Nanobody design against a Phascolarctobacterium helix-turn-helix protein

The target was a helix-turn-helix domain-containing protein from Phascolarctobacterium.

Target sequence: MDNLKERQRIGDTIRKARKENKITQKDLSDALKIRQDVISDYENGKIKVIPFEKRVKLAEILNVPLSDLLYSDEIMEKVREELGINYLNKEYDSLDALAIELEADFKNIDSAEKLEAVKAKFEAFEKKRLELEKGVAMLHELLEEITKKAEELKKAELIQHNN

Starting nanobody (VHH), numbered sequentially along the chain: QVQLVESGGGLVQAGGSLRLSCAASGSISNINRKGWYRQAPGKERELVAAITSGGYIIYADSVKGRFTISRDNAKNTVYLQMNSLKPEDTAVYYCNFKTKRPAFSTKPADDYWGKGTPVTVSS

This is the structural model for those sequences.
């Protein structure tokens, strides 16, 4: 979607971050290997869509969160990526497999050697469970930050619309 | 606790060269950029050179063409080759590592600083 106010928001973000880093448009031009007038056009909102690869490079050089340079229709795709949902599903499957093995091994303890093997496997299960707890905690923290950013973008969009 | 350790500073005559090194004492993940700052007596600390994780390099205008920043990612080390040194390059040089801000972060990046290495360029 072409939105003049979004182009201006992203351009202002680039300009502000560049000035905070105390670098010139020429410095950005040299670092990105693109013409300085293209940098100026980005900052002035003259480009309909700044290419995603250029925005990733800009976020890196200016050290801004990539979300500050996202268009509204890109946010959900990036949220799915950052949450790592497929990774968590895989880790839960692994934990379930360990639990099944432990149940079977427990029924077959008939020696000190087998008892020590069951203890070691239980320790591995507990370690993975704790790592997943930490991953879920990180997910909650990330979701909180995403919510704040979405509210900031929505508030800025409403203000620009009423002006 | 990660610390940055600089080496390679000292006294050199104008026109000479020095090579600064900076290594991290531990593992730091998610580094956005590594760089060098300097502070002369009575002046503000200023950026000299920086290199990002993607390989983008920024130099202060006053050092372009004379200084070269480089890195060794396997050793977690950043270097500053300083050629054609001038008396106005006299300063304490600080190594800086800055972490990457996650895509949706509202928190500032973490900064890691060395204690500094003095460089004196005599005329």
């Amino acid at each position: 979607m072409d939105n003049l106010k979004e182009r201006q928001r992203i351009g202002d973000t680039i300009r502000k971050a560049r000035k905070e880093n105390k670098i010139t448009q020429k410095d950005l031009s040299d670092a990105l290997k693109i013409r300085q007038d293209v940098i100026s056009d980005y900052e002035n909102g003259k480009i309909k869509v700044i290419p995603f690869e250029k925005r990733v490079k800009l976020a890196e050089i200016l050290n801004v969160p990539l979300s500050d340079l996202l268009y509204s229709d890109e946010i959900m795709e990036k949220v799915r990526e950052e949450l790592g949902i497929n990774y968590l599903n895989k880790e839960y499957d692994s934990l379930d497999a360990l639990a099944i093995e432990l149940e079977a091994d427990f029924k077959n303890i008939d020696s000190a050697e087998k008892l020590e093997a069951v203890k070691a496997k239980f320790e591995a299960f507990e370690k993975k469970r704790l790592e997943l707890e930490k991953g879920v905690a990180m997910l909650h923290e990330l979701l909180e930050e995403i919510t704040k950013k979405a509210e900031e973008l929505k508030k800025a969009e409403l203000i620009q619309h009423n002006n | 606790q990660v610390q940055l350790v600089e080496s390679g500073g000292g006294l050199v005559q104008a026109g000479g060269s020095l090579r600064l090194s900076c290594a991290a004492s531990g593992s730091i993940s998610n580094i956005n950029r590594k760089g060098w700052y300097r502070q002369a007596p009575g002046k503000e600390r200023e950026l000299v050179a920086a290199i990002t994780s993607g390989g983008y390099i920024i130099y202060a205008d006053s050092v372009k063409g004379r200084f070269t920043i480089s890195r060794d990612n396997a050793k977690n080390t950043v270097y500053l080759q300083m050629n054609s040194l001038k008396p106005e390059d006299t300063a304490v040089y600080y190594c800086n590592f800055k972490t990457k801000r996650p895509a949706f972060s509202t928190k500032p990046a973490d900064d890691y600083w060395g204690k500094g290495t003095p460089v004196t360029v005599s005329s």

All structures and effects described here were predicted by computation, and none was checked in the laboratory.

Step 1 tried K107→Q in the binder's CDR3, which was predicted to be neutral. The lysine had only grazed target E145, and the glutamine made no lasting contact, while binder I58 lost its packing against target I23. The positive charge seemed to contribute little. The starting sequence remained the working design.

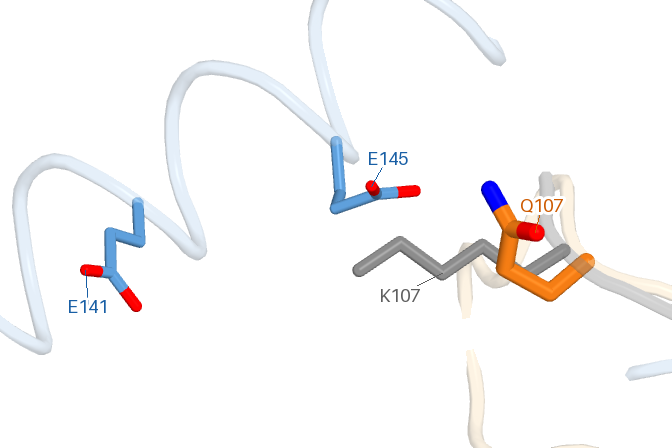
Binder K107→Q near target E141 and E145, with the old side chain in gray, the new one in orange and target residues in blue. Each close-up shows one of several predicted models, with close polar atoms joined by dashes; the text goes by what most predictions agree on, which may be fewer bonds.

Step 2, R101→K in CDR3, was disfavored by the calculation and dropped. The arginine had rested against target N63 and P65, whereas the lysine variant could not be placed reliably on the target. Since both residues are positive, the arginine's reach or its flat guanidinium group probably offered something that charge alone did not.

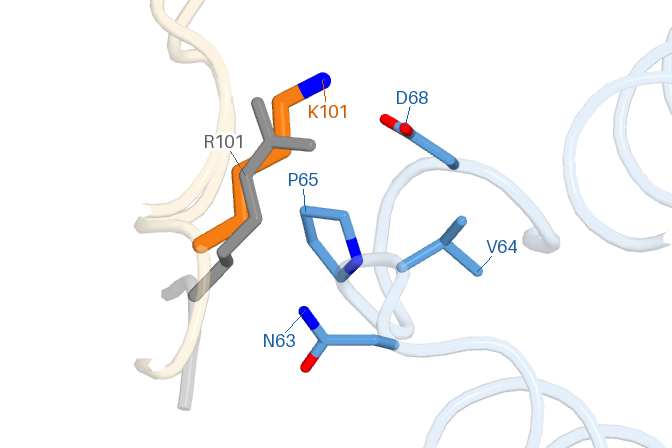
Binder R101→K beside target N63, V64, P65 and D68.

In step 3, N32→Q in CDR1 was predicted to be strongly deleterious and was discarded. The asparagine had hydrogen-bonded to the backbone of target E60 and to target N63, against which it also packed. The variant had no dependable binding geometry. Glutamine carries the same amide one methylene farther out, so the site may have had little room for extra length.

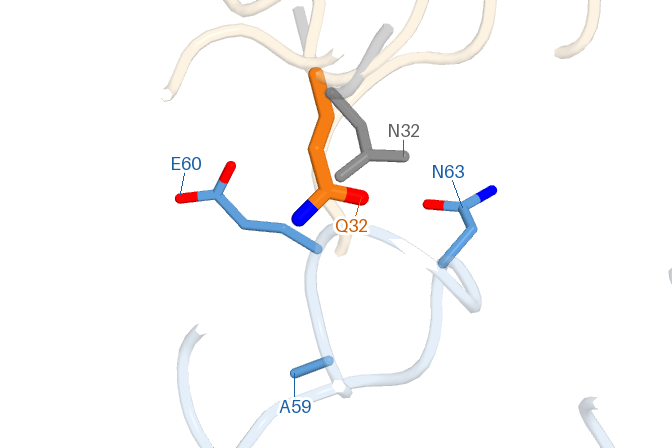
Binder N32→Q with target A59, E60 and N63.

Step 4 combined N32→R with S53→G in CDR2, and the pair was predicted to destabilize the complex greatly. Binder S53 had hydrogen-bonded to target E60 through both backbone and side chain, close to the bonds made by binder N32. No trustworthy arrangement emerged for the variant. An oversized residue at position 32 would fit step 3, but the swaps were not separated, and neither was kept.

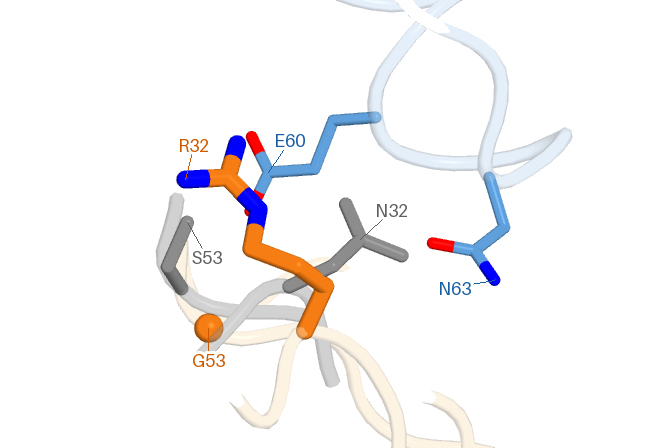
Binder N32→R and S53→G near target E60 and N63.

Step 5 paired N32→G with K107→N, and the calculation was indifferent to the change. Glycine gave up the asparagine's hydrogen bonds and only brushed target N63, while binder N107 found no steady partner. Elsewhere, binder R101 gained a salt bridge to target D68 and binder R33 packed against target N21, though binder F104 lost touch with target E82. Such adjustments may have offset the missing bonds, and position 32 appeared to tolerate shrinking better than growing. The working design stayed as it was.

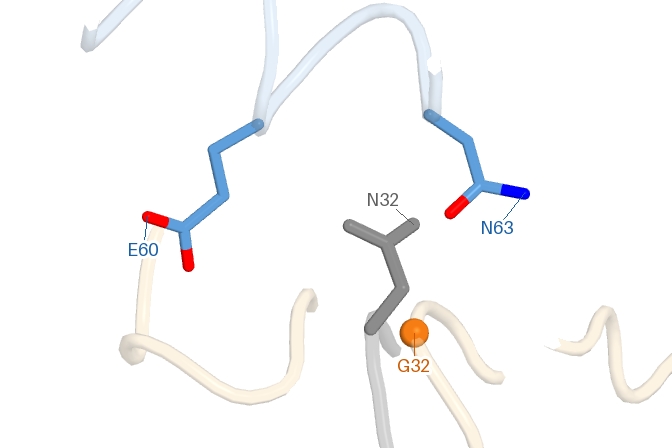
Binder N32→G next to target E60 and N63.

Step 6 made the CDR3 swap S105→D, which the calculation strongly disfavored. The serine had made only light contact with target P65, E145 and K149, yet the aspartate variant could not be positioned with confidence and was dropped. A small residue with faint contacts may still occupy a spot where a larger one does not fit.

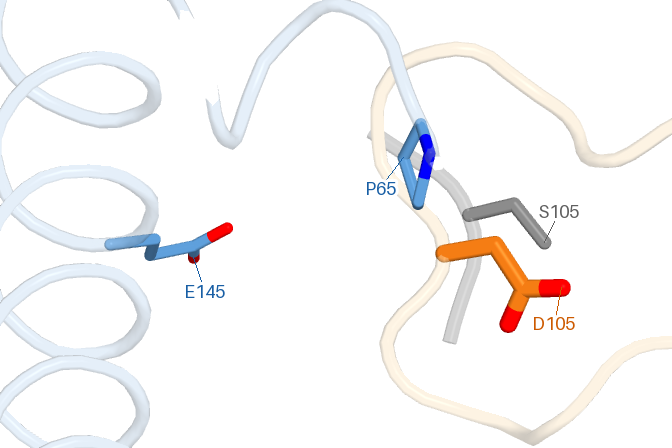
Binder S105→D with target P65 and E145.

In step 7, A109→I in CDR3 was predicted to be deleterious and was not kept. The alanine had scarcely reached target N63, and the variant's placement was uncertain, so the contacts did not explain the loss.

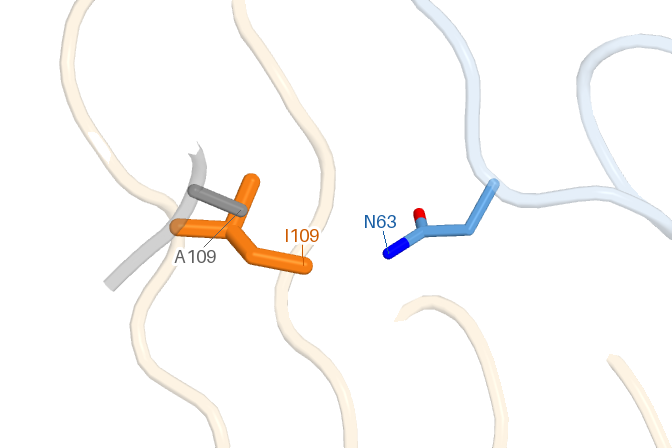
Binder A109→I near target N63.

Step 8 joined R33→N in CDR1 with S105→G, a combination predicted to destabilize the complex. It removed the arginine that had hydrogen-bonded to target N21, along with the serine lying near target P65, E145 and K149. With no reliable model of the new interface, the cost could not be assigned to either swap. Both were set aside.

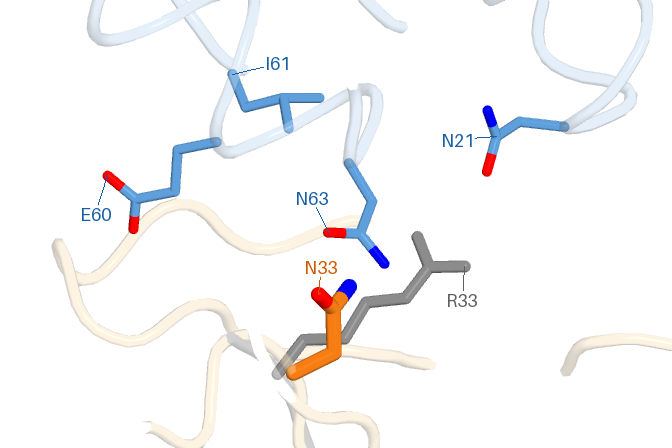
Binder R33→N, laid onto the earlier design's pose, with target N21, E60, I61 and N63.

Step 9, S105→R, was strongly disfavored by the calculation and rejected. Arginine might in principle have paired with target E145, which the serine had grazed, but no convincing bound arrangement appeared. Both charges had now fared badly here, pointing to size or loop shape as the likelier constraint.

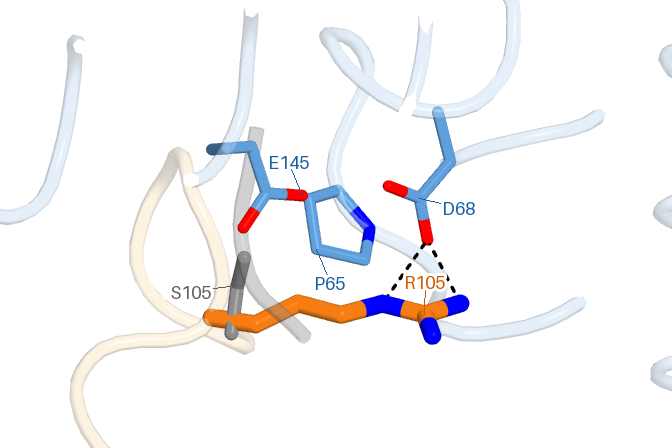
Binder S105→R beside target P65, D68 and E145.

Step 10 introduced S53→E and Y56→L in CDR2, which together were predicted to be beneficial. The leucine kept the tyrosine's packing against target K57, E60 and I61 and also reached target L32, while binder I58 gained contact with target D27 and A31. The glutamate lost the serine's hydrogen bonds to target E60 and hardly met that residue. A better fit of leucine against the partly hydrophobic helix surfaces plausibly outweighed this loss, although neither swap was tested alone. Both entered the working design.

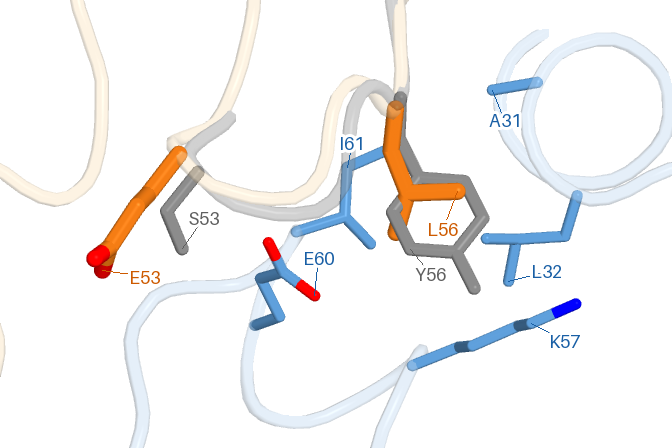
Binder Y56→L and S53→E with target A31, L32, K57, E60 and I61.

In step 11, N32→H with T106→S in CDR3 was predicted to be strongly deleterious. The histidine bonded to the backbone of target E60 and I61 and packed against target I61 and N63, but lacked the asparagine's hydrogen bond to N63. The serine traded the threonine's packing against target K148 and K149 for hydrogen bonds to target E145. Among other shifts, binder T52 lost its bond to target E60, and binder E44 its salt bridge to target K22. Bulk at position 32 may again have disturbed its neighbors, though the serine could have shared the blame. Neither swap was retained.

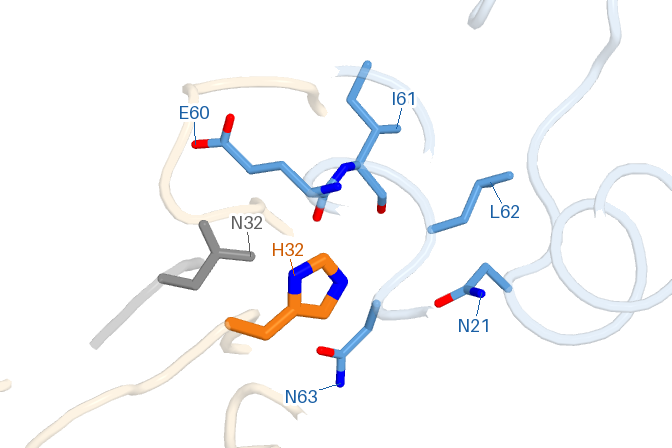
Binder N32→H among target N21, E60, I61, L62 and N63.

Step 12 tried Y59→M in CDR2 and came out neutral in the calculation. Both side chains only skimmed target D27. Binder I58 lost contact with target D27 and A31, while binder A103 met target E82 and the backbone of binder T106 bonded to target E145. These changes may have roughly canceled, and the working design kept its tyrosine.

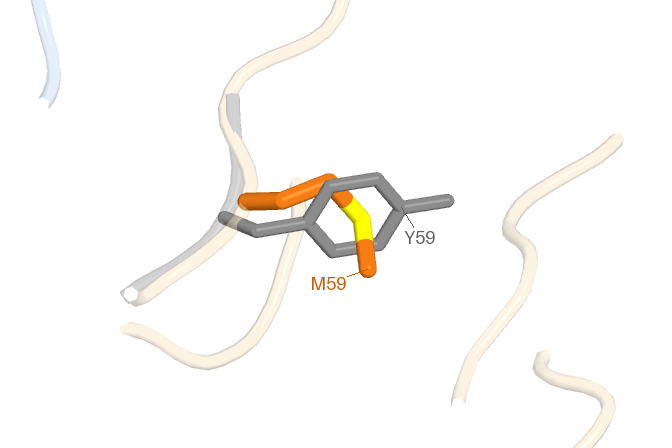
Binder Y59→M, with no target residue close enough to be drawn.

In step 13, S105→Y was predicted to destabilize the complex greatly and was discarded. Like the serine, the tyrosine lightly touched target P65 and E145, though it no longer reached target K149, and binder D61 gained packing against target K26. These small differences did not account for so large a penalty. Still, acidic, basic and aromatic replacements had all been costly, consistent with the loop needing a small residue here.

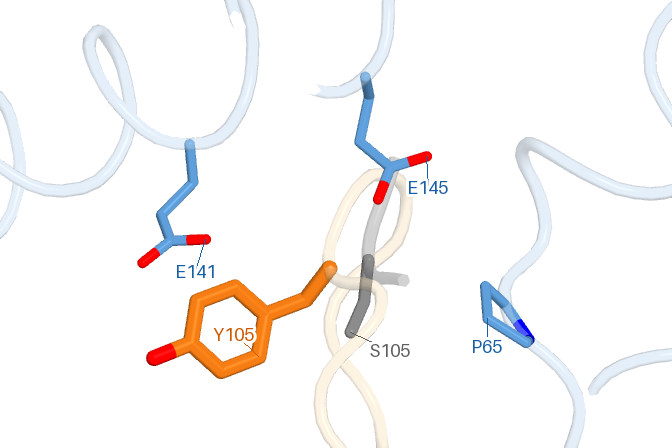
Binder S105→Y near target P65, E141 and E145.

Step 14, R33→F, was strongly favored by the calculation. The arginine had hydrogen-bonded to target N21 and the backbone of target I61, whereas the phenylalanine merely grazed I61. The new contacts arose in the binder's framework, where Y37 bonded to the backbone of target N21, and Y37 and L47 both packed against target K22. Binder E44 lost its salt bridge to that lysine, and binder R101 its contact with target N63. Replacing a long, charged side chain that is costly to bury may have let the framework settle closer to the target. The swap joined S53→E and Y56→L in the working design.

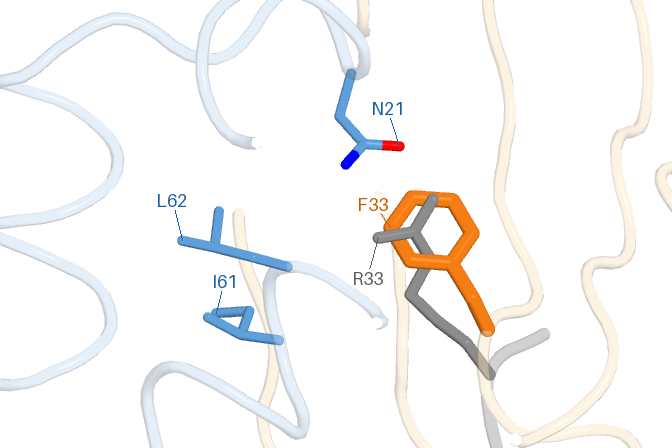
Binder R33→F with target N21, I61 and L62.

Step 15 combined G55→D in CDR2 with A109→L, and the pair was predicted to be neutral. Before and after, binder position 55 only brushed target E60, as position 109 did target N63. Binder K98 and R101 picked up packing around target N63 without evident benefit, and neither swap was adopted. The contacts did not reveal why leucine was tolerated in this setting when isoleucine had been costly in step 7.

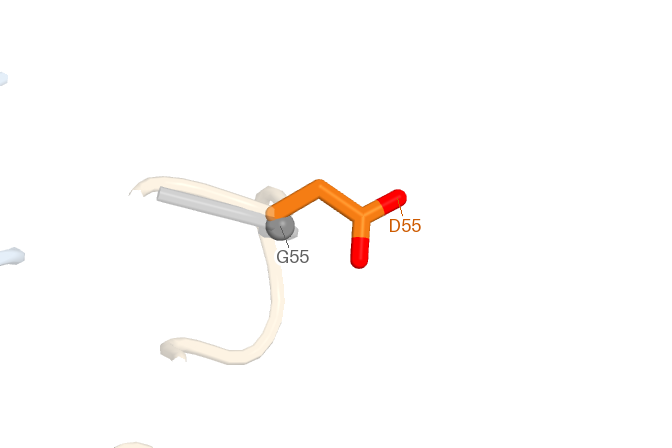
Binder G55→D, with no target residue near enough to be shown.

In step 16, L56→R was predicted to be strongly deleterious and was dropped. The leucine had nestled against target L32, K57, E60 and I61, and the arginine variant yielded no reliable complex. Although target E60 offered a possible partner, a long cationic side chain probably suited neither the hydrophobic pair L32 and I61 nor the positive K57 on the target.

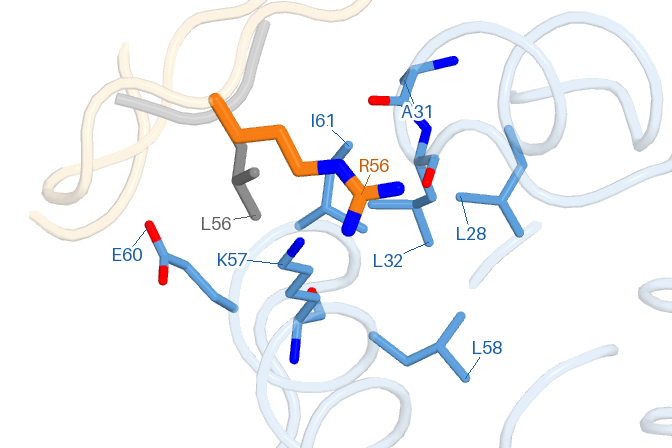
Binder L56→R, laid onto the earlier design's pose, with target residues including L32, K57, E60 and I61.

Step 17 paired T52→I in CDR2 with A103→L in CDR3, and the calculation strongly disfavored the result. Isoleucine still packed against target E60 and I61 but had no hydroxyl to bond to E60. Leucine preserved the alanine's backbone bonds to target S67 and added packing against target L66, S67 and E82. Meanwhile, binder G54 lost its bond to target E60, binder L56 its contact with target L32, and binder L47 its contact with target K22. A loosened CDR2 was a plausible cause, but the swaps were not tested separately. Neither was kept.

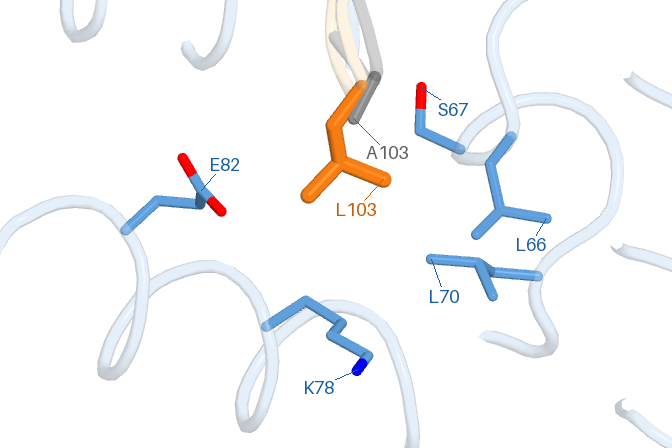
Binder A103→L beside target L66, S67, L70, K78 and E82.

The best design overall was that of step 14, carrying R33→F, S53→E and Y56→L. The calculation strongly favored it over the start and modelled its interface with confidence.

Final sequence: QVQLVESGGGLVQAGGSLRLSCAASGSISNINFKGWYRQAPGKERELVAAITEGGLIIYADSVKGRFTISRDNAKNTVYLQMNSLKPEDTAVYYCNFKTKRPAFSTKPADDYWGKGTPVTVSS

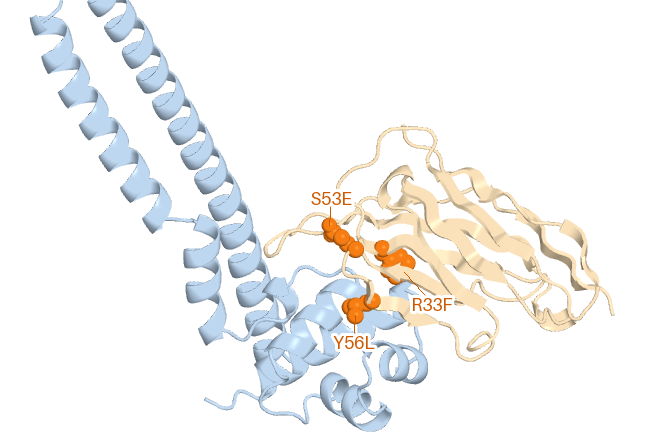
The whole final complex, with the target in pale blue, the binder in pale orange and the side chains changed by R33→F, S53→E and Y56→L as orange spheres.

Overall, the predictions favored a binder whose CDR2 laid aliphatic side chains, L56 and I58, on the target patch around I23, A31, L32 and I61. Next to it, target E60 was held by hydrogen bonds from the binder's T52 hydroxyl, G54 backbone and short N32 amide, the last also bonding to target N63. Phenylalanine was much preferred to arginine at binder position 33, and came with framework Y37 and L47 lying against target K22. Binder D61 and K64 formed salt bridges, the first with target K26 and the second with target D27 and D30.

In CDR3, the favored design kept arginine at 101 against target P65, the backbone of A103 bonded to target S67, a small serine at 105, and T106 bonded to target E145. The aromatic ring of binder F104, never varied, sat among target I75, V79, I146 and their neighbors. The predictions argued against larger side chains at binder positions 32 and 105, arginine at 56, lysine at 101, isoleucine at 109, and T52→I together with A103→L. The swaps tried at the lightly engaged binder positions 55, 59 and 107 brought no predicted gain.